# Antibody Fv against a bacterial antibiotic biosynthesis monooxygenase: substitutions and their predicted effects

The target is an antibiotic biosynthesis monooxygenase from Bacteria.

Target sequence: MYGLIAKLTAVPNKREELIKILEEGTKNMPGCRSYILAKDAADENVVWVTEIWDRAESHDASLSLATVKDSVARAKPLIAGFEKVAVTNPVGGVGFPSAS

Starting Fv, heavy chain (HC) and light chain (LC), each numbered sequentially from its own first residue: VH: QVQLVQSGSEVKKPGASVKVSCKASGYTFTSYGISWVRQAPGQGLEWMGWIKPKDGKTKYGNNLQGRVTVTTDTSTATAYMEVRSLTSDDTAVYYCARHPYPDFRAGNQVWGQGTLVTVSS VL: DVVMTQSPLSLPVTLGQPASISCRSSQSSDNLDNLSFVNWFQQRPGQSPRRLIYKDSDRASGVPDRFSGSGSGTTFTLKISRVEAEDVGIYYCMQRSEDTSTFGQGTKVEIK

A model of the two together, with the target as the first chain:
């Protein structure tokens, strides 16, 4: 499996709107097993994104989906910072997305 | 007033090194990144790299073959750029520029006046 | 590696007429794996570069409103609605990601 952990910094007062746009754009991505958005507990502008994909190629293919492109275009003006914190190989745990 | 003031022009021989200084004033030095850009005579702008003064993290362009080192001295609010093993192809005006970080929506907000480095035998 | 391709490389213009400069990126600025923004810079003869546009389309402070930036994805445009004598110089696009920057080749604007 292919995992990503990213840190997004929203422009001031836009974190909720950014989360909403990202939630909408990521609902139906082939090969995506988990896509979790979380508010940072201390920094009111920070959103954490934790992704699990069946394979990296599915993640790359998702960037071409019309819904993802639309969501990125709407989200981009609200993003003041972006950092890919880690690329991982998820292996298990409670809540781990199993193959159907 | 935000200002970046660079050291004066230099003439160097092939094989030497050059170190250009960039003194920042009018803002909190550790709150912004410093980029380095060069421009050979009659040529376009070439990004060389950047440094975050707060933690010293750097990134370099691929075209410099590991010959470039950027550093800062936060006590004097000064950034430095060194090019080693100079050749005539390194003759250029070297600029420092301030850019926001982590806010990457913008680059190179304020530029220094440039430092001409001439490499000739 | 990102490659920024400007067009045209030389742009002779008549005073008072519009000018348009295009910049094409080899990688989309909307790529979530390497999200980036386009900036535009003006370099007048003998001067340091000056930022005109950032965030793809926002005018920098003190930049006249005859300058505008537009575009998304891979294609970006700088427009000057009415060229003035002081607009002579070389214009550069630059795509900035979190950790890298890449300039276009430059477009020389001159009065014909």
């Amino acid at each position: 499996m292919y995992g990503l952990i990213a840190k997004l910094t929203a422009v001031p007062n836009k974190r909720e709107e950014l989360i909403k746009i990202l939630e909408e754009g990521t609902k139906n991505m082939p090969g995506c097993r988990s896509y979790i958005l979380a508010k940072d507990a201390a920094d009111e502008n920070v959103v954490w994104v934790t992704e699990i994909w069946d394979r990296a190629e599915s993640h790359d293919a998702s960037l071409s989906l019309a819904t993802v492109k639309d969501s990125v275009a709407r989200a981009k003006p609200l993003i003041a910072g972006f950092e890919k914190v880690a690329v991982t190989n998820p292996v298990g745990g409670v809540g781990f997305p199993s193959a159907s | 007033q935000v200002q970046l003031v660079q050291s004066g022009s230099e003439v160097k021989k092939p094989g030497a090194s050059v170190k250009v200084s960039c003194k920042a004033s009018g803002y909190t030095f550790t709150s912004y990144g410093i980029s380095w850009v060069r421009q050979a005579p009659g040529q376009g702008l070439e990004w060389m790299g950047w440094i975050k003064p707060k933690d010293g993290k750097t990134k370099y362009g691929n075209n410099l073959q590991g010959r470039v080192t950027v550093t800062t001295d936060t006590s004097t609010a000064t950034a430095y750029m060194e090019v080693r093993s100079l050749t005539s192809d390194d003759t250029a005006v070297y600029y420092c520029a301030r850019h926001p970080y982590p806010d990457f929506r913008a680059g190179n907000q304020v530029w220094g006046q440039g430092t001409l480095v001439t490499v000739s035998s | 590696d990102v490659v920024m391709t400007q067009s045209p490389l030389s742009l002779p213009v008549t005073l008072g007429q519009p000018a348009s400069i295009s910049c094409r990126s080899s990688q989309s600025s909307d790529n979530l794996d390497n999200l980036s923004f386009v900036n535009w810079f003006q370099q007048r003869p003998g001067q340091s570069p000056r930022r005109l546009i950032y965030k793809d389309s926002d005018r920098a402070s003190g930049v006249p409103d005859r300058f505008s930036g537009s575009g998304s994805g891979t294609t970006f445009t700088l427009k000057i609605s009415r060229v003035e004598a002081e607009d002579v110089g070389i214009y550069y696009c630059m795509q900035r990601s979190e950790d890298t920057s890449t300039f276009g080749q430059g477009t020389k604007v001159e009065i014909k």

Everything said here about structure and binding is what a structure prediction model expects, not something measured, and real binding may differ.

## HC Arg105Lys / LC Leu35Met / LC Asp56Pro

This variant put three substitutions into the starting Fv, which was the first working design, and it was predicted to bind more weakly. In the working design, HC Arg105 in CDR-H3 lay against target Ala80, LC Leu35 in CDR-L1 covered target Lys76 and Ile79, and LC Asp56 in CDR-L2 formed a salt bridge with target Lys76. The model found no dependable placement for the variant, so its new contacts can't be read. Proline can't carry the charge that Asp56 offered Lys76, which may be part of the loss, but the three changes can't be separated. None was kept.

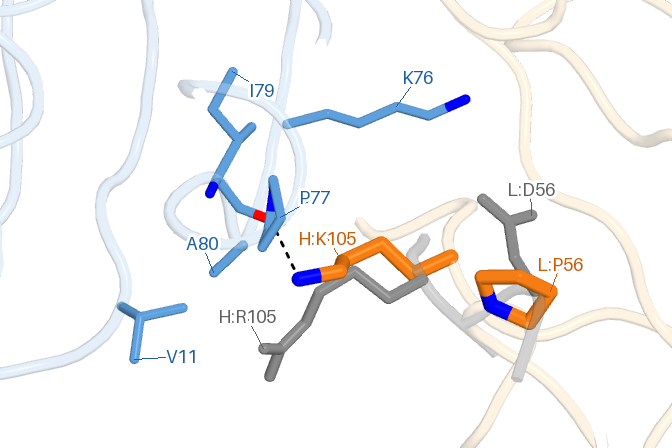
Close-up of HC Arg105Lys and LC Asp56Pro, with the old side chains in gray, the new ones in orange, and target residues Val11, Lys76, Pro77, Ile79 and Ala80 in blue. Here and below, any dashes link polar atoms that lie close in one sampled model; the text goes by what most predictions agree on, which may be fewer bonds.

## LC Asn31Leu

On its own in the starting Fv, this CDR-L1 substitution was expected to hurt binding. Asn31 made only glancing contact with target Leu63, a helix residue. A leucine facing a leucine looks like sensible chemistry, yet the model had no settled pose for the variant, and the contacts don't explain the drop. Asn31 stayed in the working design.

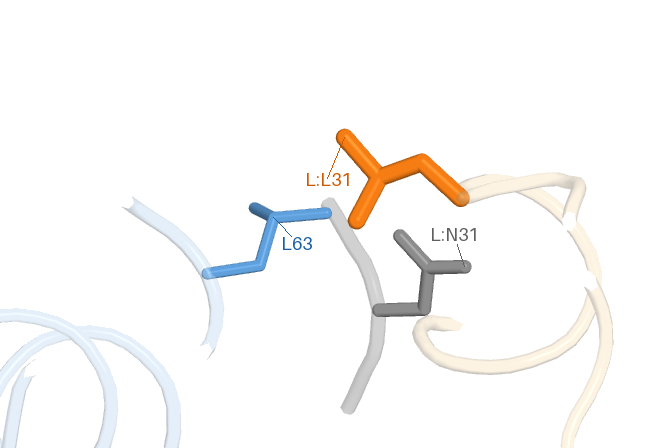
LC Asn31Leu near target Leu63, with the variant laid onto the earlier design's pose.

## LC Asp30Gln

The predicted effect here was close to nil, so the working design kept Asp30. This CDR-L1 aspartate formed a salt bridge with target Lys76. Glutamine has no charge and gave that up, resting against target Ala73 on the same face instead. The likely reading is that a polar side chain of similar character was tolerated here, with the new contact perhaps offsetting the lost one.

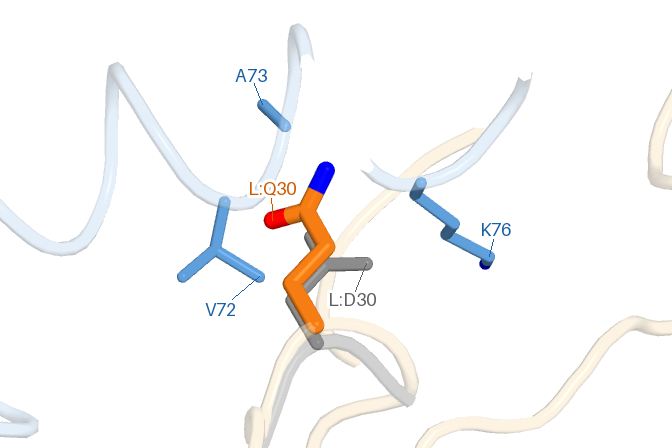
LC Asp30Gln, shown with target Val72, Ala73 and Lys76.

## HC Asp103Thr / LC Leu32Phe / LC Leu35His

This triple variant scored far below the working design, and all three substitutions were dropped. HC Asp103, in CDR-H3, had only brushed target Ala80. The two CDR-L1 leucines did more: Leu32 sat against target Val72, and Leu35 against Lys76 and Ile79. No reliable pose came out for the variant. Histidine is more polar than leucine and may have suited the Ile79 side poorly, while phenylalanine is bulkier than the leucine it replaced, but the data don't say which change did the damage.

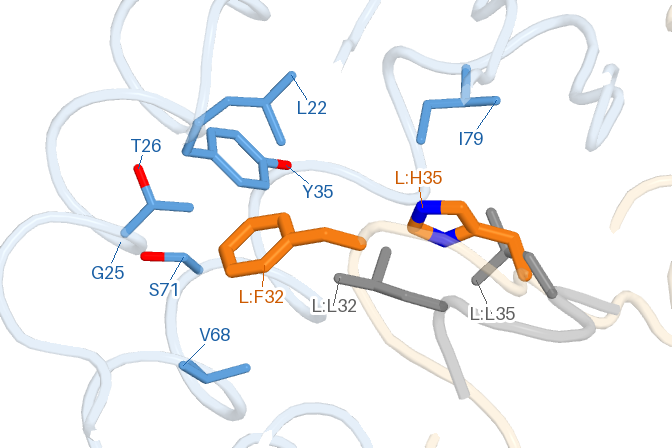
LC Leu32Phe and LC Leu35His, shown with target Leu22, Gly25, Thr26, Tyr35, Val68, Ser71 and Ile79.

## LC Ser29Thr

Binding was predicted to be essentially unchanged. Ser29 in CDR-L1 held target Lys76 with two hydrogen bonds, one of them from its own backbone, and Thr29 kept both. That fits the chemistry, since threonine has the same hydroxyl group and only one extra methyl. With nothing gained, Ser29 remained.

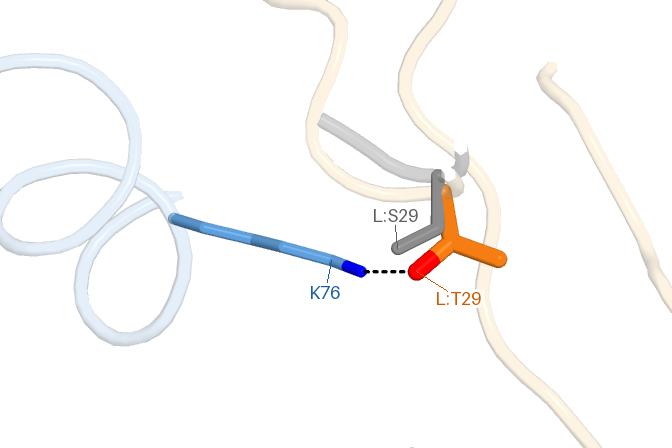
LC Ser29Thr beside target Lys76.

## LC Asp56Tyr

Tested alone, this CDR-L2 substitution was predicted to weaken binding, and it was not carried forward. Asp56 formed a salt bridge with target Lys76. Tyrosine is neutral at this position and can't replace that charge pairing, which probably accounts for some of the loss. The variant's own pose was too uncertain to show what Tyr56 did instead.

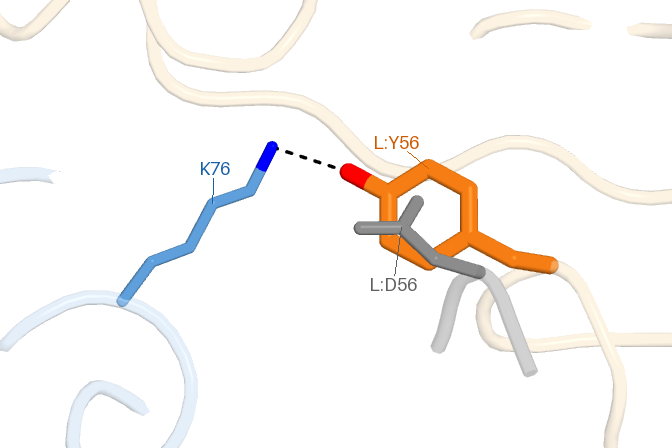
LC Asp56Tyr beside target Lys76.

## HC Arg105Ile / LC Leu35Asp

Together these two substitutions were expected to hurt binding badly, so the working design stayed as it was. HC Arg105 had been in contact with target Ala80, and LC Leu35 with target Lys76 and Ile79. An aspartate at 35 might have paired with Lys76, but it would also have put a charge beside the nonpolar Ile79, a plausible reason for trouble. No trustworthy pose was available to check this, and the share owed to Arg105Ile is unknown.

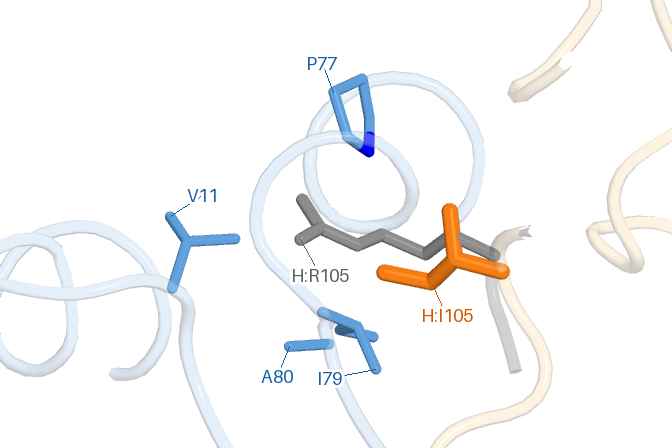
HC Arg105Ile near target Val11, Pro77, Ile79 and Ala80, with the variant laid onto the earlier design's pose.

## LC Lys55Gln

This variant was predicted to bind about as well as the working design, which kept Lys55. The CDR-L2 lysine had no lasting contact with the target, and neither did the glutamine. Small shifts appeared elsewhere, with HC Asp103 settling against target Ala80 and LC Asp33 against target His59. A side chain with no steady partner can probably be exchanged at little cost.

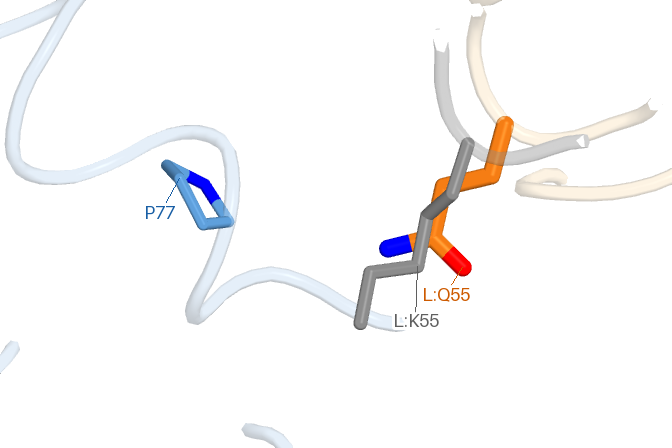
LC Lys55Gln, shown with target Pro77.

## HC Asp103Thr

Alone, this CDR-H3 substitution was expected to help, and it entered the working design. Neither Asp103 nor Thr103 did more than graze target Ala80, so the direct contact doesn't explain the gain. Around it, the backbone of HC Arg105 formed a hydrogen bond with the backbone of Ala80, and the LC Lys55 side chain reached the backbone of target Ile79, while HC Phe104 lost its contact with target Phe82. Removing a charge beside a nonpolar alanine may have helped. The result also suggests that Asp103Thr was not, by itself, what sank the earlier triple variant.

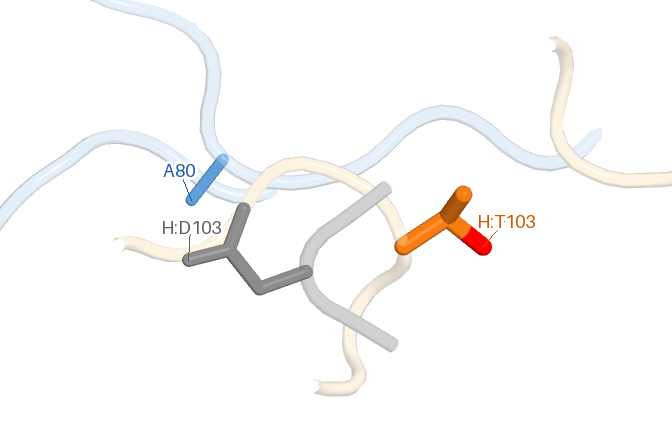
HC Asp103Thr beside target Ala80.

## LC Leu35Ile / LC Arg96Gln

This pair was predicted to bind more tightly than the working design, and both substitutions were carried forward. Ile35 touched the same target residues as Leu35 had, namely Lys76, Ile79 and Phe82. Arg96, in CDR-L3, had no steady target contact, and nor did Gln96. The close approach of like charges between LC Asp33 and target Asp60 also disappeared. Isoleucine keeps the nonpolar character of leucine, which fits its being accepted here, but this variant alone can't show which change brought the improvement.

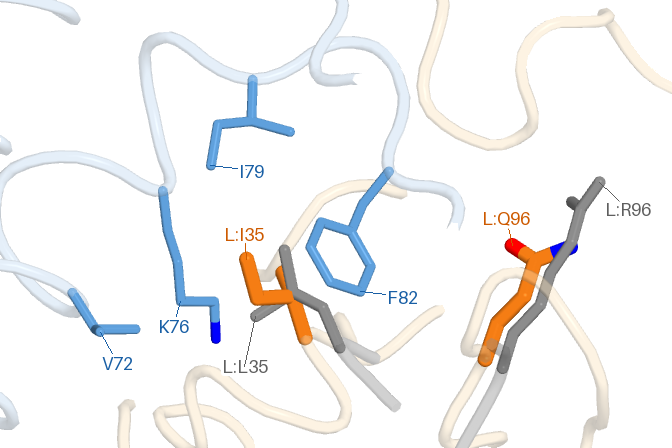
LC Leu35Ile and LC Arg96Gln, shown with target Val72, Lys76, Ile79 and Phe82.

## HC Pro102Arg / LC Ser36Asp

The combination scored far below the working design and was discarded. HC Pro102, in CDR-H3, had rested on target Thr9. Arg102 reached target Glu83 but also came near target Lys7, and two positive charges close together are a likely penalty. LC Asp36 kept the backbone hydrogen bond to target Lys76 that Ser36 had made. LC Leu32 gained contact with target Thr26, but the Arg105 backbone bond to Ala80 and LC Glu98's contact with Phe82 were lost. The two substitutions were never tested apart.

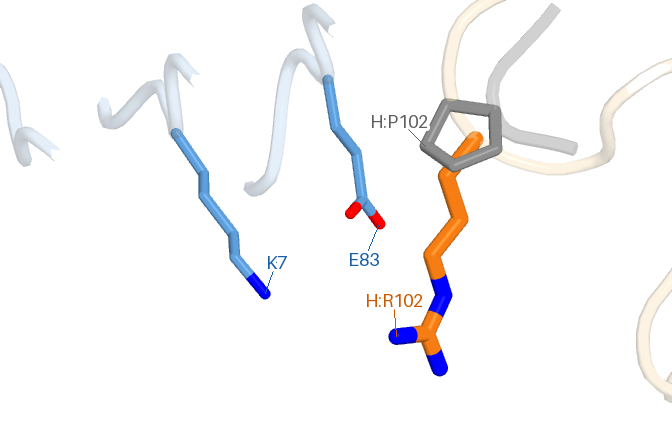
HC Pro102Arg near target Lys7 and Glu83, with the old binder laid onto the new pose.

## LC Asp30Leu

This substitution was expected to hurt, and Asp30 was retained. Leu30 gave up the salt bridge with target Lys76 and lay against target Lys69, Val72 and Ala73. Losing the salt bridge can't be the whole story, because glutamine lost it too with little predicted effect in the starting Fv. A more consistent inference is that this spot, close to two lysines, prefers a polar side chain to a greasy one. Contacts made by HC Arg105, LC Ile35 and LC Glu98 were also lost.

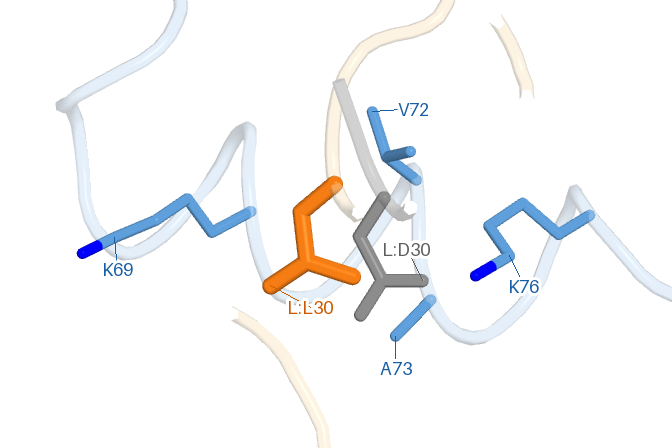
LC Asp30Leu, shown with target Lys69, Val72, Ala73 and Lys76.

## HC Arg105Glu

The predicted effect was positive, and Glu105 joined the working design. Arg105 had offered a backbone hydrogen bond to target Ala80, whereas Glu105 made no steady contact at all. The gains lay with its CDR-H3 neighbors: Tyr101 met target Glu83, Thr103 settled on Ala80, and Phe104 regained Phe82. The substitution may have let the loop sit better, but the contacts don't show why a reversed charge would do so.

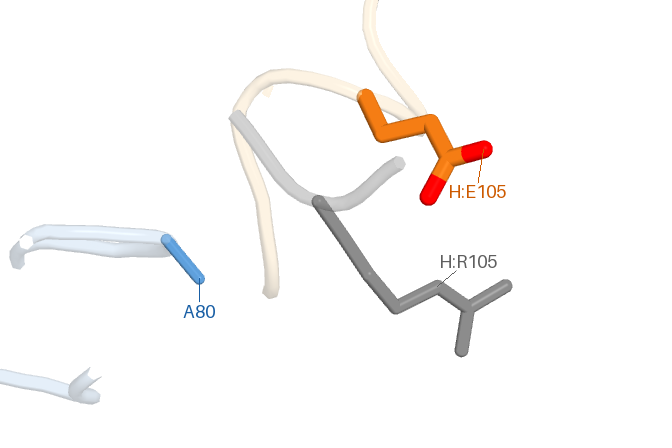
HC Arg105Glu beside target Ala80.

## LC Ile35Leu

Returning position 35 to leucine was predicted to weaken binding, so Ile35 stayed. Leu35 touched target Lys76, Ile79 and Phe82, where Ile35 had been listed only against Phe82, and LC Asp56 recovered its salt bridge with Lys76. Against that, HC Lys52 lost a salt bridge with target Glu83, and HC Tyr101 lost contact with the same residue. Both side chains are nonpolar and equal in size, so the difference may come down to shape. This single change supports isoleucine at 35, at least in this background.

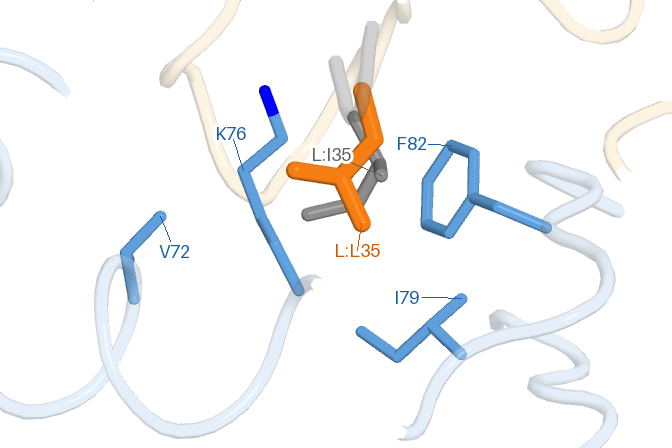
LC Ile35Leu, shown with target Val72, Lys76, Ile79 and Phe82.

## HC His99Gly / HC Ala106Ser / LC Asn31Leu

This triple variant was predicted to bind more tightly, and all three substitutions were adopted. HC positions 99 and 106, both in CDR-H3, had no steady target contact before or after. LC Leu31 kept the contact with target Leu63 and added Lys69, a reasonable match for a nonpolar side chain facing a leucine. Nearby, LC Asp30 reached Lys69 and Val72, and LC Leu32 reached target Met29. HC Tyr101 and LC Asp33 each lost a contact. Asn31Leu had looked harmful alone in the starting Fv, so its value may depend on the background, and the credit can't be assigned.

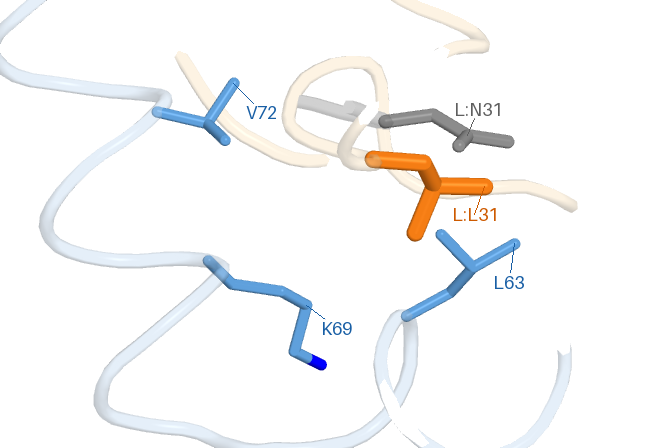
LC Asn31Leu, shown with target Leu63, Lys69 and Val72.

## The final design

The best design was this last one, carrying HC His99Gly, Asp103Thr, Arg105Glu and Ala106Ser with LC Asn31Leu, Leu35Ile and Arg96Gln. It was predicted to bind far more tightly than the starting Fv, with a confidently modelled interface.

Final sequence: VH: QVQLVQSGSEVKKPGASVKVSCKASGYTFTSYGISWVRQAPGQGLEWMGWIKPKDGKTKYGNNLQGRVTVTTDTSTATAYMEVRSLTSDDTAVYYCARGPYPTFESGNQVWGQGTLVTVSS VL: DVVMTQSPLSLPVTLGQPASISCRSSQSSDLLDNISFVNWFQQRPGQSPRRLIYKDSDRASGVPDRFSGSGSGTTFTLKISRVEAEDVGIYYCMQQSEDTSTFGQGTKVEIK

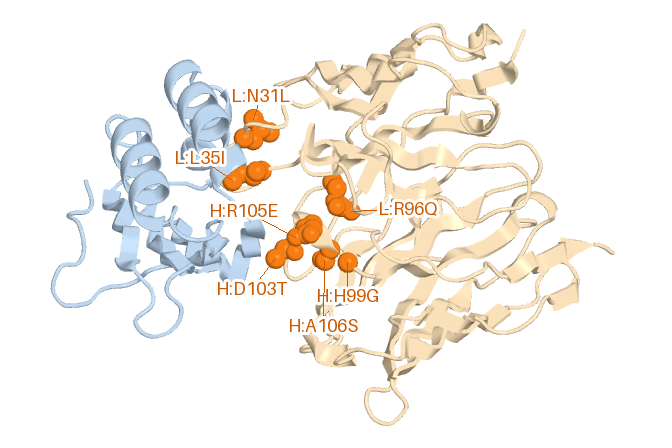
The whole final complex, with the target in pale blue, the binder in pale orange, and the side chains that differ from the start as orange spheres.

## What this target wants from a binder

The predictions favor a light chain that surrounds target Lys76. Asp56 should keep its negative charge, since tyrosine alone was worse and proline did no better in company. Position 30 wants a polar side chain: aspartate or glutamine, not leucine. Ser29 or threonine serves equally well for hydrogen bonding. Position 35 wants a nonpolar side chain, with isoleucine favored over leucine; histidine, aspartate and methionine appeared only in losing combinations.

On the heavy chain, CDR-H3 lies along target Ala80 to Phe82, where Phe104 provides aromatic contact and a backbone hydrogen bond, though it was never varied. Threonine is favored over aspartate at 103, and glutamate over arginine at 105, for reasons the contacts leave open. HC Lys52 and Lys57 reach target Glu83 and the backbone of Lys84 in the final model, but were also never varied.

What to avoid is a greasy residue at LC 30, loss of charge at LC 56, and probably added positive charge near target Lys7. Leucine at LC 31 remains uncertain, because it was predicted to hurt alone and appeared in a better design only alongside other changes.